Designing a minibinder against a Thermococcus nucleotidyltransferase domain protein

The target is a nucleotidyltransferase domain-containing protein from Thermococcus sp., and the binder is an 88-residue minibinder.

Target sequence: MSIIEQLRRDFRPFKDDCMGILLYGSYVRGEATERSDVDVCLVNPKAGTYERVLERLGGKYDVKVFEELPLYIQIEVIKNHRVIYGDELELSEYFYRFRKL

Starting binder: SLAERIRELAFEMIEEIFEDDEEAQEMAKEMFDAIIQLVLNDPSLSQEEKDRRAKDLLLNFLGPPPGFTEKVRRRLRELEEEEAAAQQ

This is the structural model for those sequences.
């Protein structure tokens, strides 16, 4: 099972609780090793969603909230990600507005 | 002001962090500037509060990657010393 298929299965319960659920980091850059964390970013999650995701999946994935990340990581996410859940047009518009505030 | 000088320092650090990636530099500068301008232009904040929030933005919002943290903190201390000296 691919990492994308695994992520879609694991994050399905949360698909409607975030604007997006994205894969980023070493797995997207093609630099992942067997010991690399799988970095997942929740975009604009509803209240309480991050905590529920951590409870269920925090042992398997390194989960972050996009809006709380340091700027240099936010840039990485915007430039290089795979969408697990979320409308790509909505996300693209959101990232454009986020850059402009 | 210290806050304005922190903005300049953030831009310098962005250029170093994203060396050879002009798109990333432009994007990061846009994002940092948008937020720090809200602080700089807020008439309800004293200058002391603007300076404090600018430091927080530099250290926590920009959030320099590993290997840059000590350089950013050193440069910030230098700015604080220069600003203090200019007040005398």
């Amino acid at each position: 099972m691919s990492i994308i298929e695994q992520l879609r299965r694991d994050f399905r319960p949360f698909k409607d609780d975030c604007m997006g659920i994205l894969l980023y980091g070493s797995y997207v850059r093609g630099e992942a090793t067997e010991r690399s964390d799988v970095d997942v970013c929740l975009v604009n999650p509803k209240a309480g969603t991050y905590e529920r995701v951590l409870e269920r999946l925090g042992g398997k994935y390194d989960v972050k909230v996009f809006e709380e990340l340091p700027l240099y990581i936010q840039i990485e996410v915007i430039k290089n990600h795979r969408v697990i859940y979320g409308d790509e047009l909505e996300l693209s518009e959101y990232f454009y507005r986020f850059r402009k505030l | 002001s210290l806050a304005e000088r922190i903005r300049e320092l953030a831009f310098e650090m962005i250029e170093e962090i994203f060396e050879d990636d002009e798109e990333a530099q432009e994007m990061a500068k846009e994002m940092f500037d948008a937020i720090i301008q809200l602080v700089l232009n807020d008439p309800s904040l004293s200058q002391e509060e603007k300076d404090r929030r600018a430091k927080d933005l530099l250290l926590n919002f920009l959030g320099p990657p590993p290997g840059f943290t000590e350089k950013v903190r050193r440069r910030l201390r230098e700015l604080e010393e220069e600003e203090a000296a200019a007040q005398q």

The site includes a largely hydrophobic helical stretch (L71, Y72, Q74, I75, I78 and K79), the loop just before it (L69 and P70), and the end of the chain (F98, R99, K100 and L101). Below, residues numbered 68 and up are the target's, and lower numbers are the binder's. All structures and binding effects here are computed, and none has been checked by experiment.

The first variant is I35W+P65V. I35, in the binder's second helix, rests against target L101, and the loop residue P65 against Y72. The predicted call is that binding is down. The model cannot place this variant with confidence, so there are no new contacts to read, and neither edit can be blamed alone. The starting design stays.

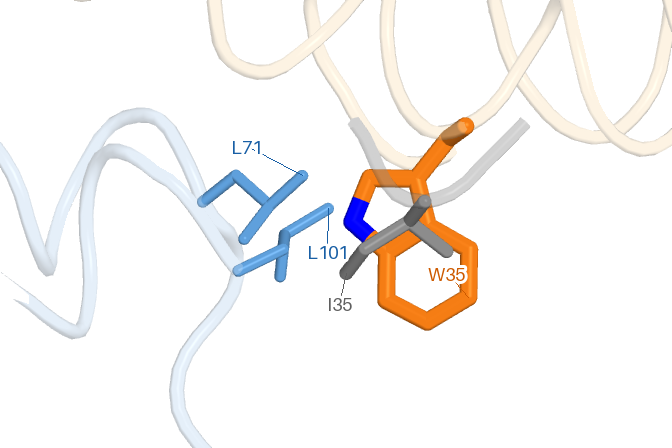
I35W near target L71 and L101, with the old side chain in gray, the new one in orange and target residues in blue. The close-ups each come from a single predicted structure, whose polar contacts are dashed; the text goes by what most predictions agree on, which may be fewer bonds.

Next is A24S+F61Y. A24, in the second helix, only grazes target I75 and K79. F61, in the third, lies against L71 and shares a backbone hydrogen bond with it. Against the starting design, the pair likely wins on binding by a wide margin. S24 hydrogen bonds to K79, while Y61 keeps both L71 contacts and adds a hydrogen bond to Q74. Each edit supplies a hydroxyl for a polar neighbor with little change in shape, which plausibly explains the gain, though the credit cannot be divided. Both carry forward.

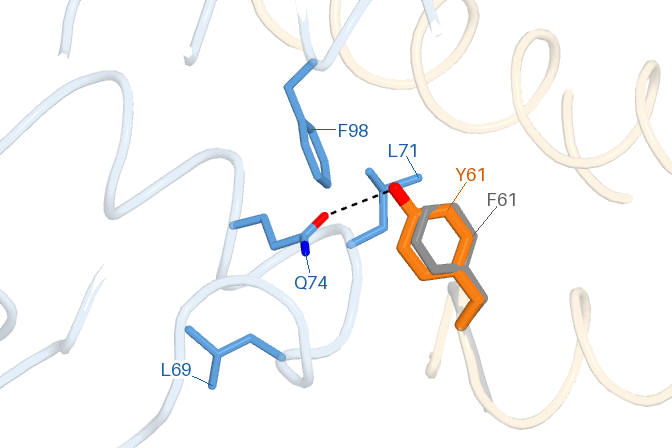
F61Y with target L69, L71, Q74 and F98.

P65F replaces the proline lying against target Y72 with an aromatic side chain. The modeling suggests that, versus the best design so far, it loosens binding greatly. No reliable pose emerges, so any explanation is tentative, but proline restricts the backbone and the loop may depend on that. P65 stays.

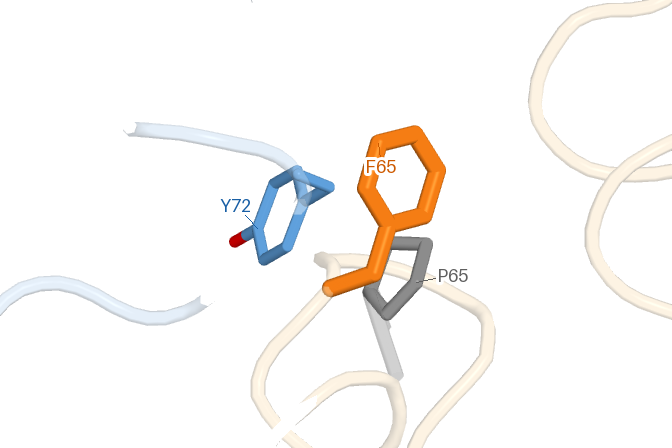
P65F beside target Y72.

I35R changes the isoleucine that touches target L101. With this edit in place, the binder is predicted to bind much more tightly. R35 still contacts L101, and now also lies against F98 and hydrogen bonds to its backbone. Arginine probably suits the spot because its long stem can cover hydrophobic side chains while its tip reaches a backbone carbonyl. Nearby, E30 settles against R99 and K100 and L38 meets L101, while F32 loses L71 and A34 loses L101. I35R is kept.

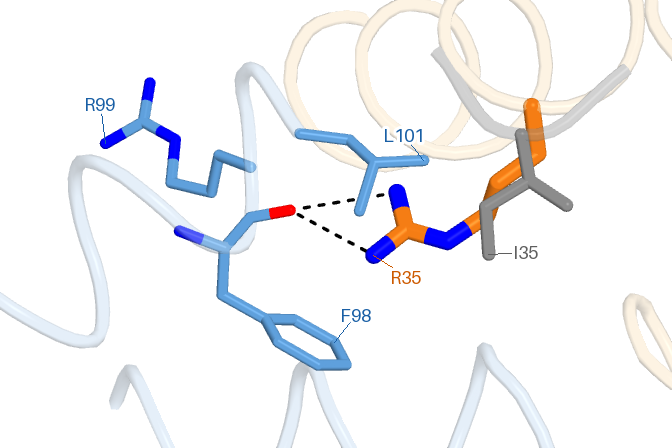
I35R with target F98, R99 and L101.

In E23A+G63A, the old E23 leans on target K79 and forms a salt bridge with it, while G63, in a loop, just brushes P70 and Y72. The predicted binding outcome, relative to the best design so far, is a wash. A23 has no lasting contact, A63 sits against P70, and R35 slips off the F98 side chain. The salt bridge may be dispensable, since D21 and S24 also serve K79, or the two edits may cancel. Neither is kept.

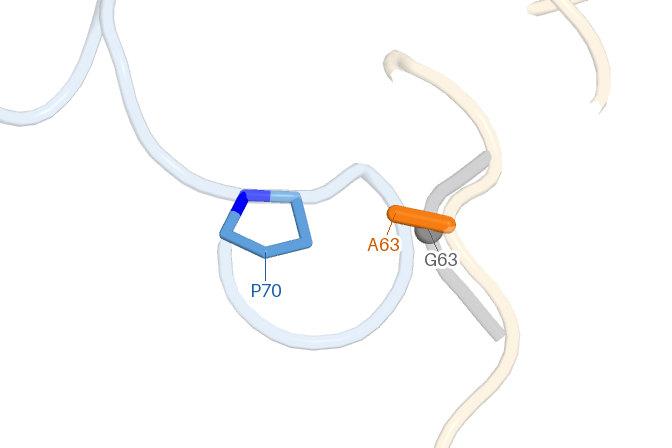
G63A beside target P70.

E19P+M31Q alters a loop residue with no stable target contact and a second-helix methionine that spans target L71, I75, I78, F98 and R99. Here the computed call is that binding is sharply down. P19 still makes no steady contact. Q31 keeps L71 and F98 and hydrogen bonds to the F98 backbone, but gives up the other three. E30 also loses both its salt bridges, though E23 gains one with R99. A polar amide is probably a poor filler for this hydrophobic patch, but the proline could be hurting too. The pair is dropped.

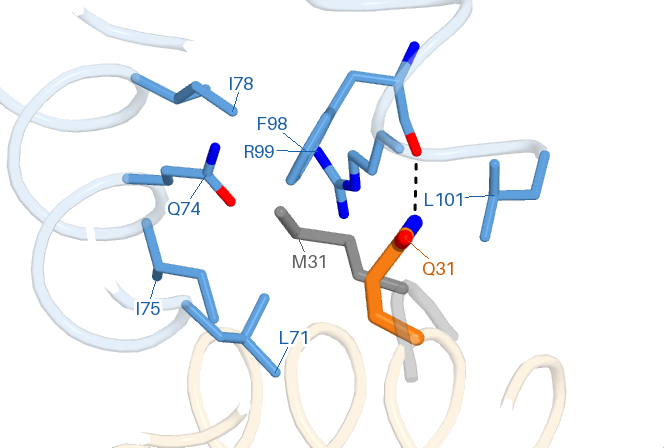
M31Q among target L71, Q74, I75, I78, F98, R99 and L101.

F18L+G63Q changes a loop phenylalanine resting on target Y72 and I75, plus the glycine near P70 and Y72. Against the best design so far, it likely ties on binding. L18 only skims Y72, though I17 moves onto that ring. Q63 contacts P70 and hydrogen bonds to the E68 backbone, and L62 gains a backbone hydrogen bond with L71. Meanwhile E30 packs less against R99, and R35 less against F98. Gains and losses may balance, and neither edit is kept.

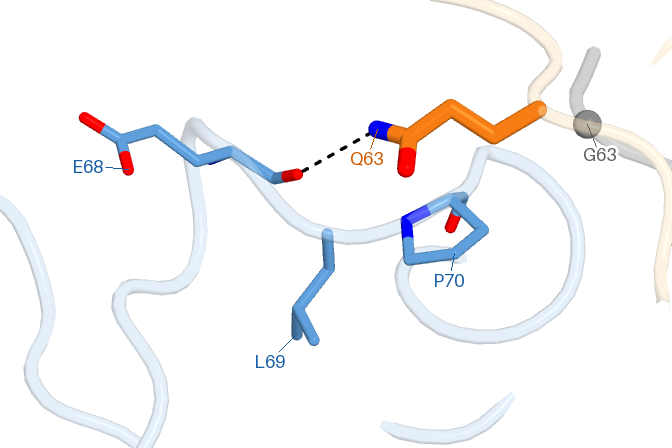
G63Q with target E68, L69 and P70.

P65F comes up again, now with R35 present, replacing the same proline against target Y72. The modeled complex suggests that it loosens binding greatly. This time there is a pose to inspect: F65 touches Y72, and the neighboring P64 and P66 meet P70 and Y72. However, Y61 loses its backbone hydrogen bond to L71, M31 loses I78, and R35 loses its packing on F98. The ring seems to fit at the expense of the surrounding interface, so P65 stays.

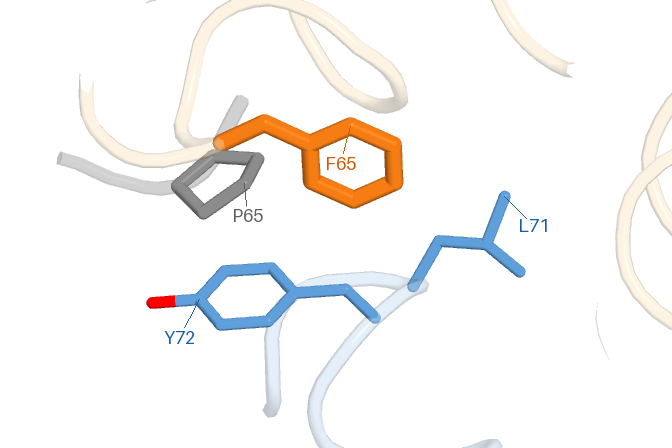
P65F with target L71 and Y72.

P65Y puts tyrosine in place of that proline on target Y72. With it, the binder is expected to bind more loosely. Y65 contacts Y72, and P64 and P66 again reach P70 and Y72, so the contacts alone do not explain the loss. A loop that needs proline's rigidity would fit every replacement tried here. The edit is dropped.

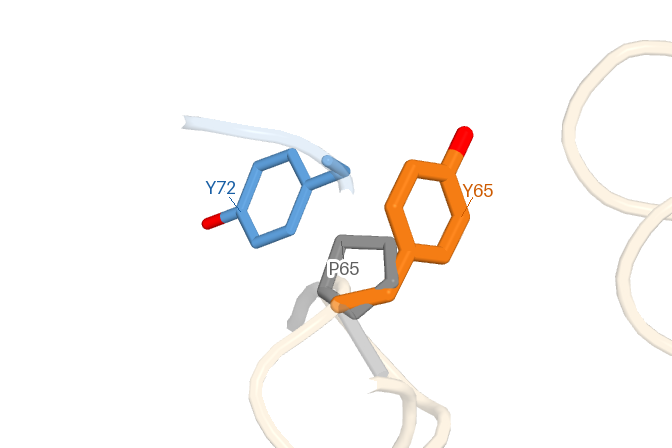
P65Y beside target Y72.

F32Y adds a hydroxyl to a second-helix residue that now hardly reaches target L71. The predicted outcome against the best design so far is no real change in binding. Y32 is just as marginal, and its hydroxyl apparently finds no partner on the target. F32 stays.

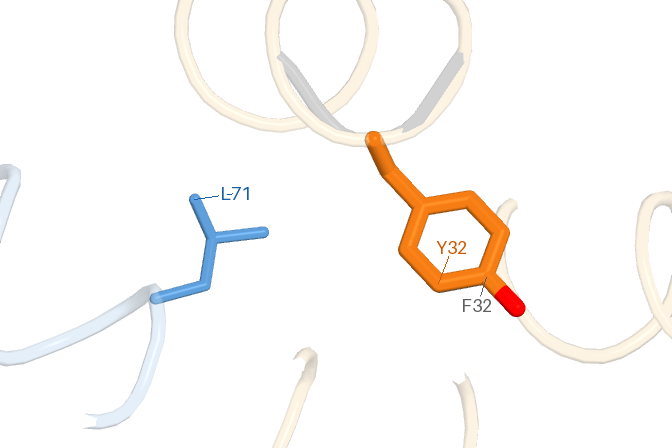
F32Y near target L71.

F18N swaps the ring on target Y72 and I75 for a small polar side chain. The modeled call is that binding is flat. N18 holds no steady contact, which suggests that the phenylalanine's packing contributes little on balance. The edit is not kept.

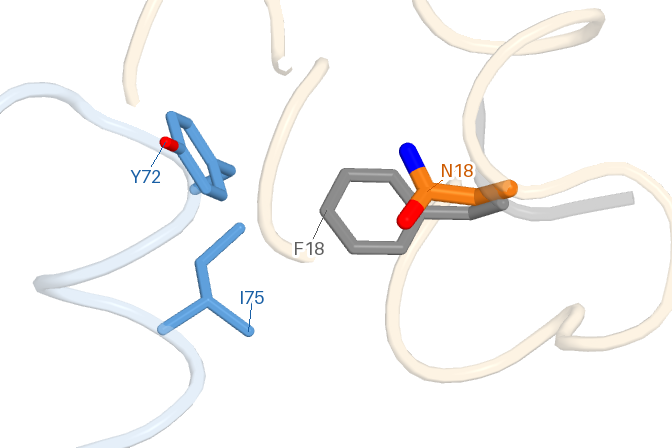
F18N near target Y72 and I75.

F18Y instead adds a hydroxyl to that same ring on target Y72 and I75. Against the best design so far, it likely wins on binding. Y18 keeps I75 but no longer packs against Y72, and E30 loses some contact with K100. No new hydrogen bond to the target appears, so the contacts do not account for the gain. F18Y carries forward.

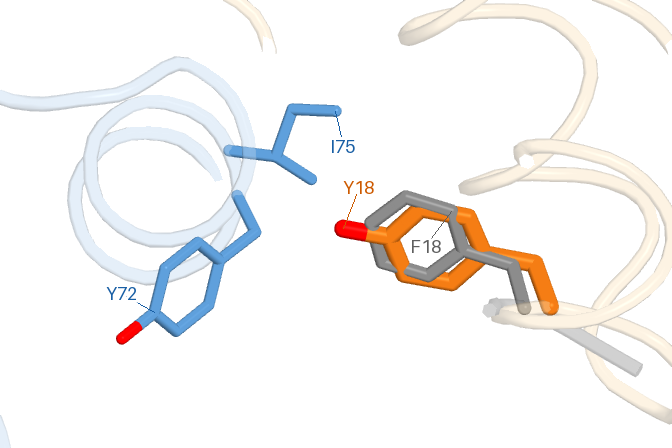
F18Y with target Y72 and I75.

L62M changes a third-helix residue in light contact with target P70, L71 and Y72. The modeled complex suggests that it leaves binding about where it was. M62 settles against L71 and P66 reaches Y72, but a little more packing at this edge seems to buy nothing. L62 stays.

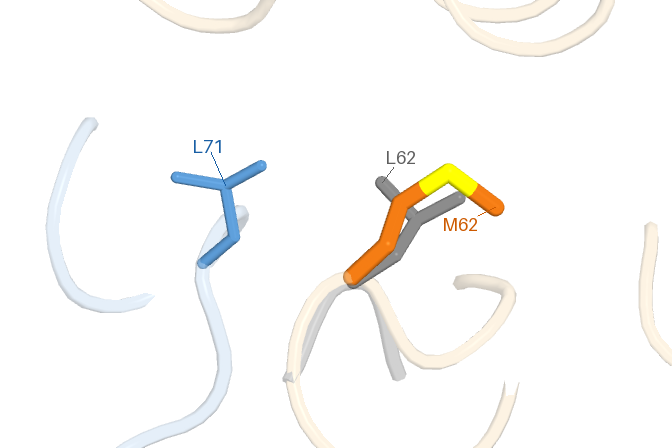
L62M beside target L71.

M27Q changes the second-helix methionine that lies across target I75, I78, K79 and R99. With it in place, the binder is predicted to bind much more loosely. Q27 keeps I75 and R99 but loses I78 and K79, and the salt bridge from E23 to K79 goes too. Glutamine is similar in length, so the likely problem is polarity: methionine can cover both the isoleucines and the hydrocarbon stems of the basic residues. M27 stays.

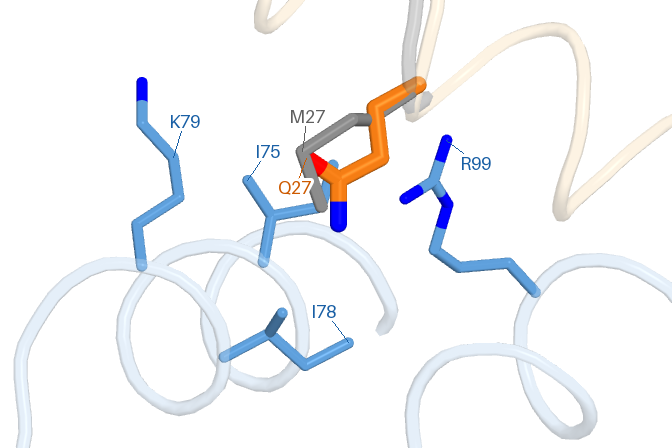
M27Q with target I75, I78, K79 and R99.

Y18R replaces the tyrosine resting on target I75. The computed binding outcome, compared with the best design so far, is a loss. R18 shifts to Y72, which A28 and L62 now also touch, while P65 loses Y72 and M31 loses I78. That rearrangement may be the cost, or the edit may simply give back whatever tyrosine gained. Y18 stays.

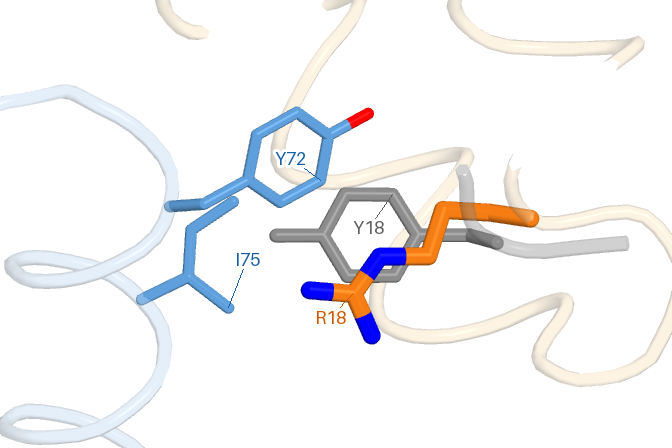
Y18R with target Y72 and I75.

D21N removes the charge from a loop residue that forms a salt bridge with target K79. The predicted call is that binding is flat. N21 only brushes K79, and P66 picks up Y72. With E23 and S24 still available to the lysine, this salt bridge is probably redundant. The edit is not kept.

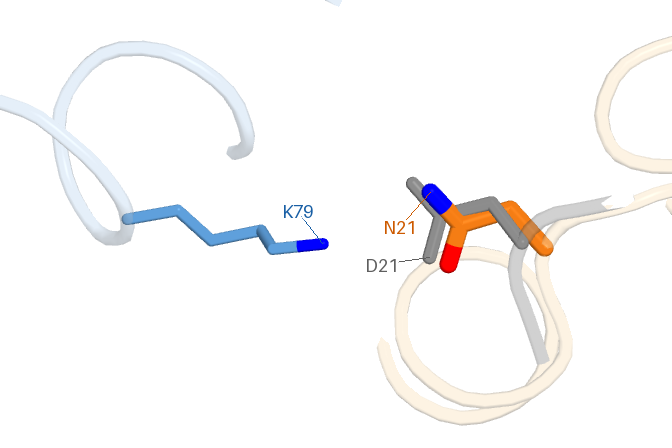
D21N beside target K79.

E30W+Y61K changes two polar anchors. E30, in the second helix, forms salt bridges with target R99 and K100, while Y61 packs against and hydrogen bonds to both L71 and Q74. Against the best design so far, the pair likely loses heavily on binding. W30 lies against R99 and K100 but cannot pair with their charges. K61 keeps the L71 contacts and hydrogen bonds to the L69 backbone, but loses Q74, and M31 comes off I78. Either edit could be responsible, and both are dropped.

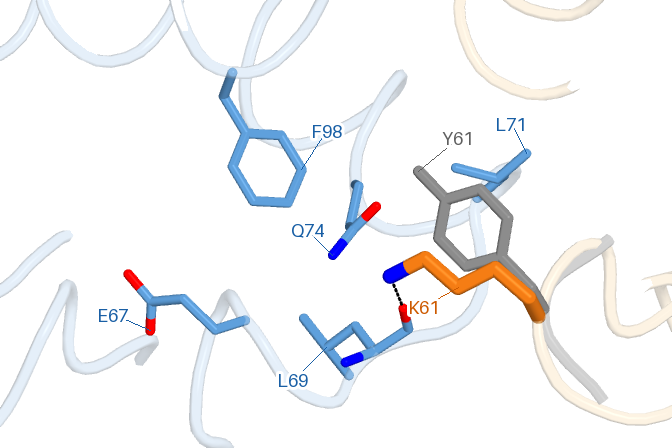
Y61K with target L69, L71, Q74 and F98.

A34Y+L38I alters two second-helix residues: A34 sits against target K100, and L38 just reaches L101. The modeled complex suggests that the pair loosens binding greatly. Y34 only grazes K100 and I38 has no steady contact. Despite a few new contacts around L71, R35 loses both its hydrogen bond to the F98 backbone and its packing on L101. The bulky ring or the branched isoleucine may disturb that arginine, but the two are not tested separately. Neither is kept.

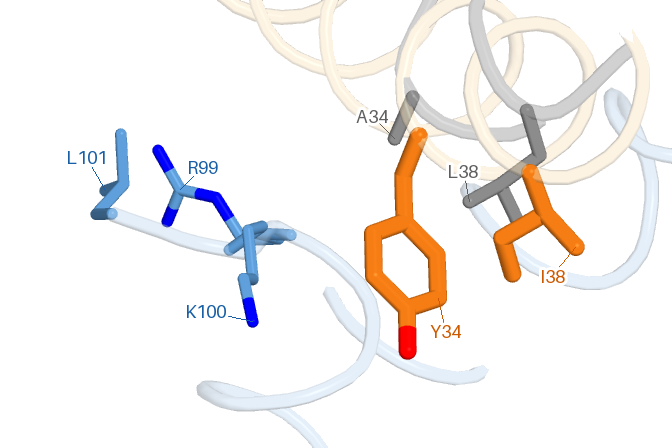
A34Y+L38I with target R99, K100 and L101.

The best design overall carries F18Y+A24S+I35R+F61Y. It is predicted to bind far better than the start, and its interface is modeled with confidence.

Final binder: SLAERIRELAFEMIEEIYEDDEESQEMAKEMFDARIQLVLNDPSLSQEEKDRRAKDLLLNYLGPPPGFTEKVRRRLRELEEEEAAAQQ

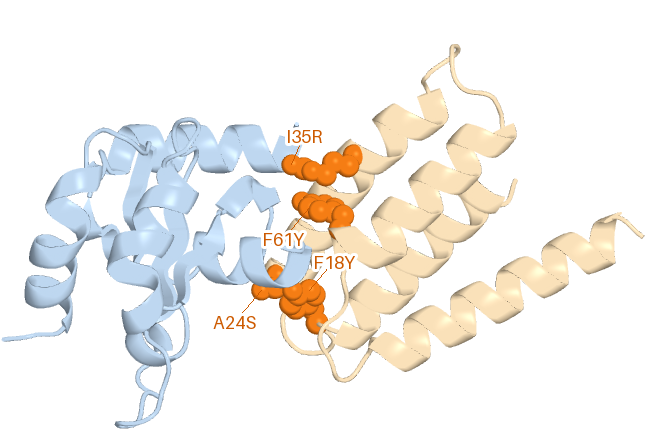
The final complex, with the target in pale blue, the binder in pale orange and the side chains that differ from the start as orange spheres.

For this target, the predictions favor a hydrophobic center ringed by well-placed polar groups. Methionines at binder positions 27 and 31 together cover target L71, I75, I78 and F98, with the clearer evidence at 27. Arginine at 35 covers F98 and L101 and reaches the F98 backbone. Tyrosine at 61 and serine at 24, favored as a pair, offer hydroxyls to Q74 and K79. Position 18 does best with tyrosine, for reasons the contacts leave open, and position 65 with proline against Y72.

The predictions argue against glutamine in the hydrophobic center, aromatic replacements for P65, and arginine in place of Y18. On the weaker evidence of paired edits, they also favor an acid at 30 facing R99 and K100, and leaving A34 and L38 alone around R35. Losing a single salt bridge to K79 appears tolerable, while the edits tried at 32, 62 and 63 bring no predicted benefit.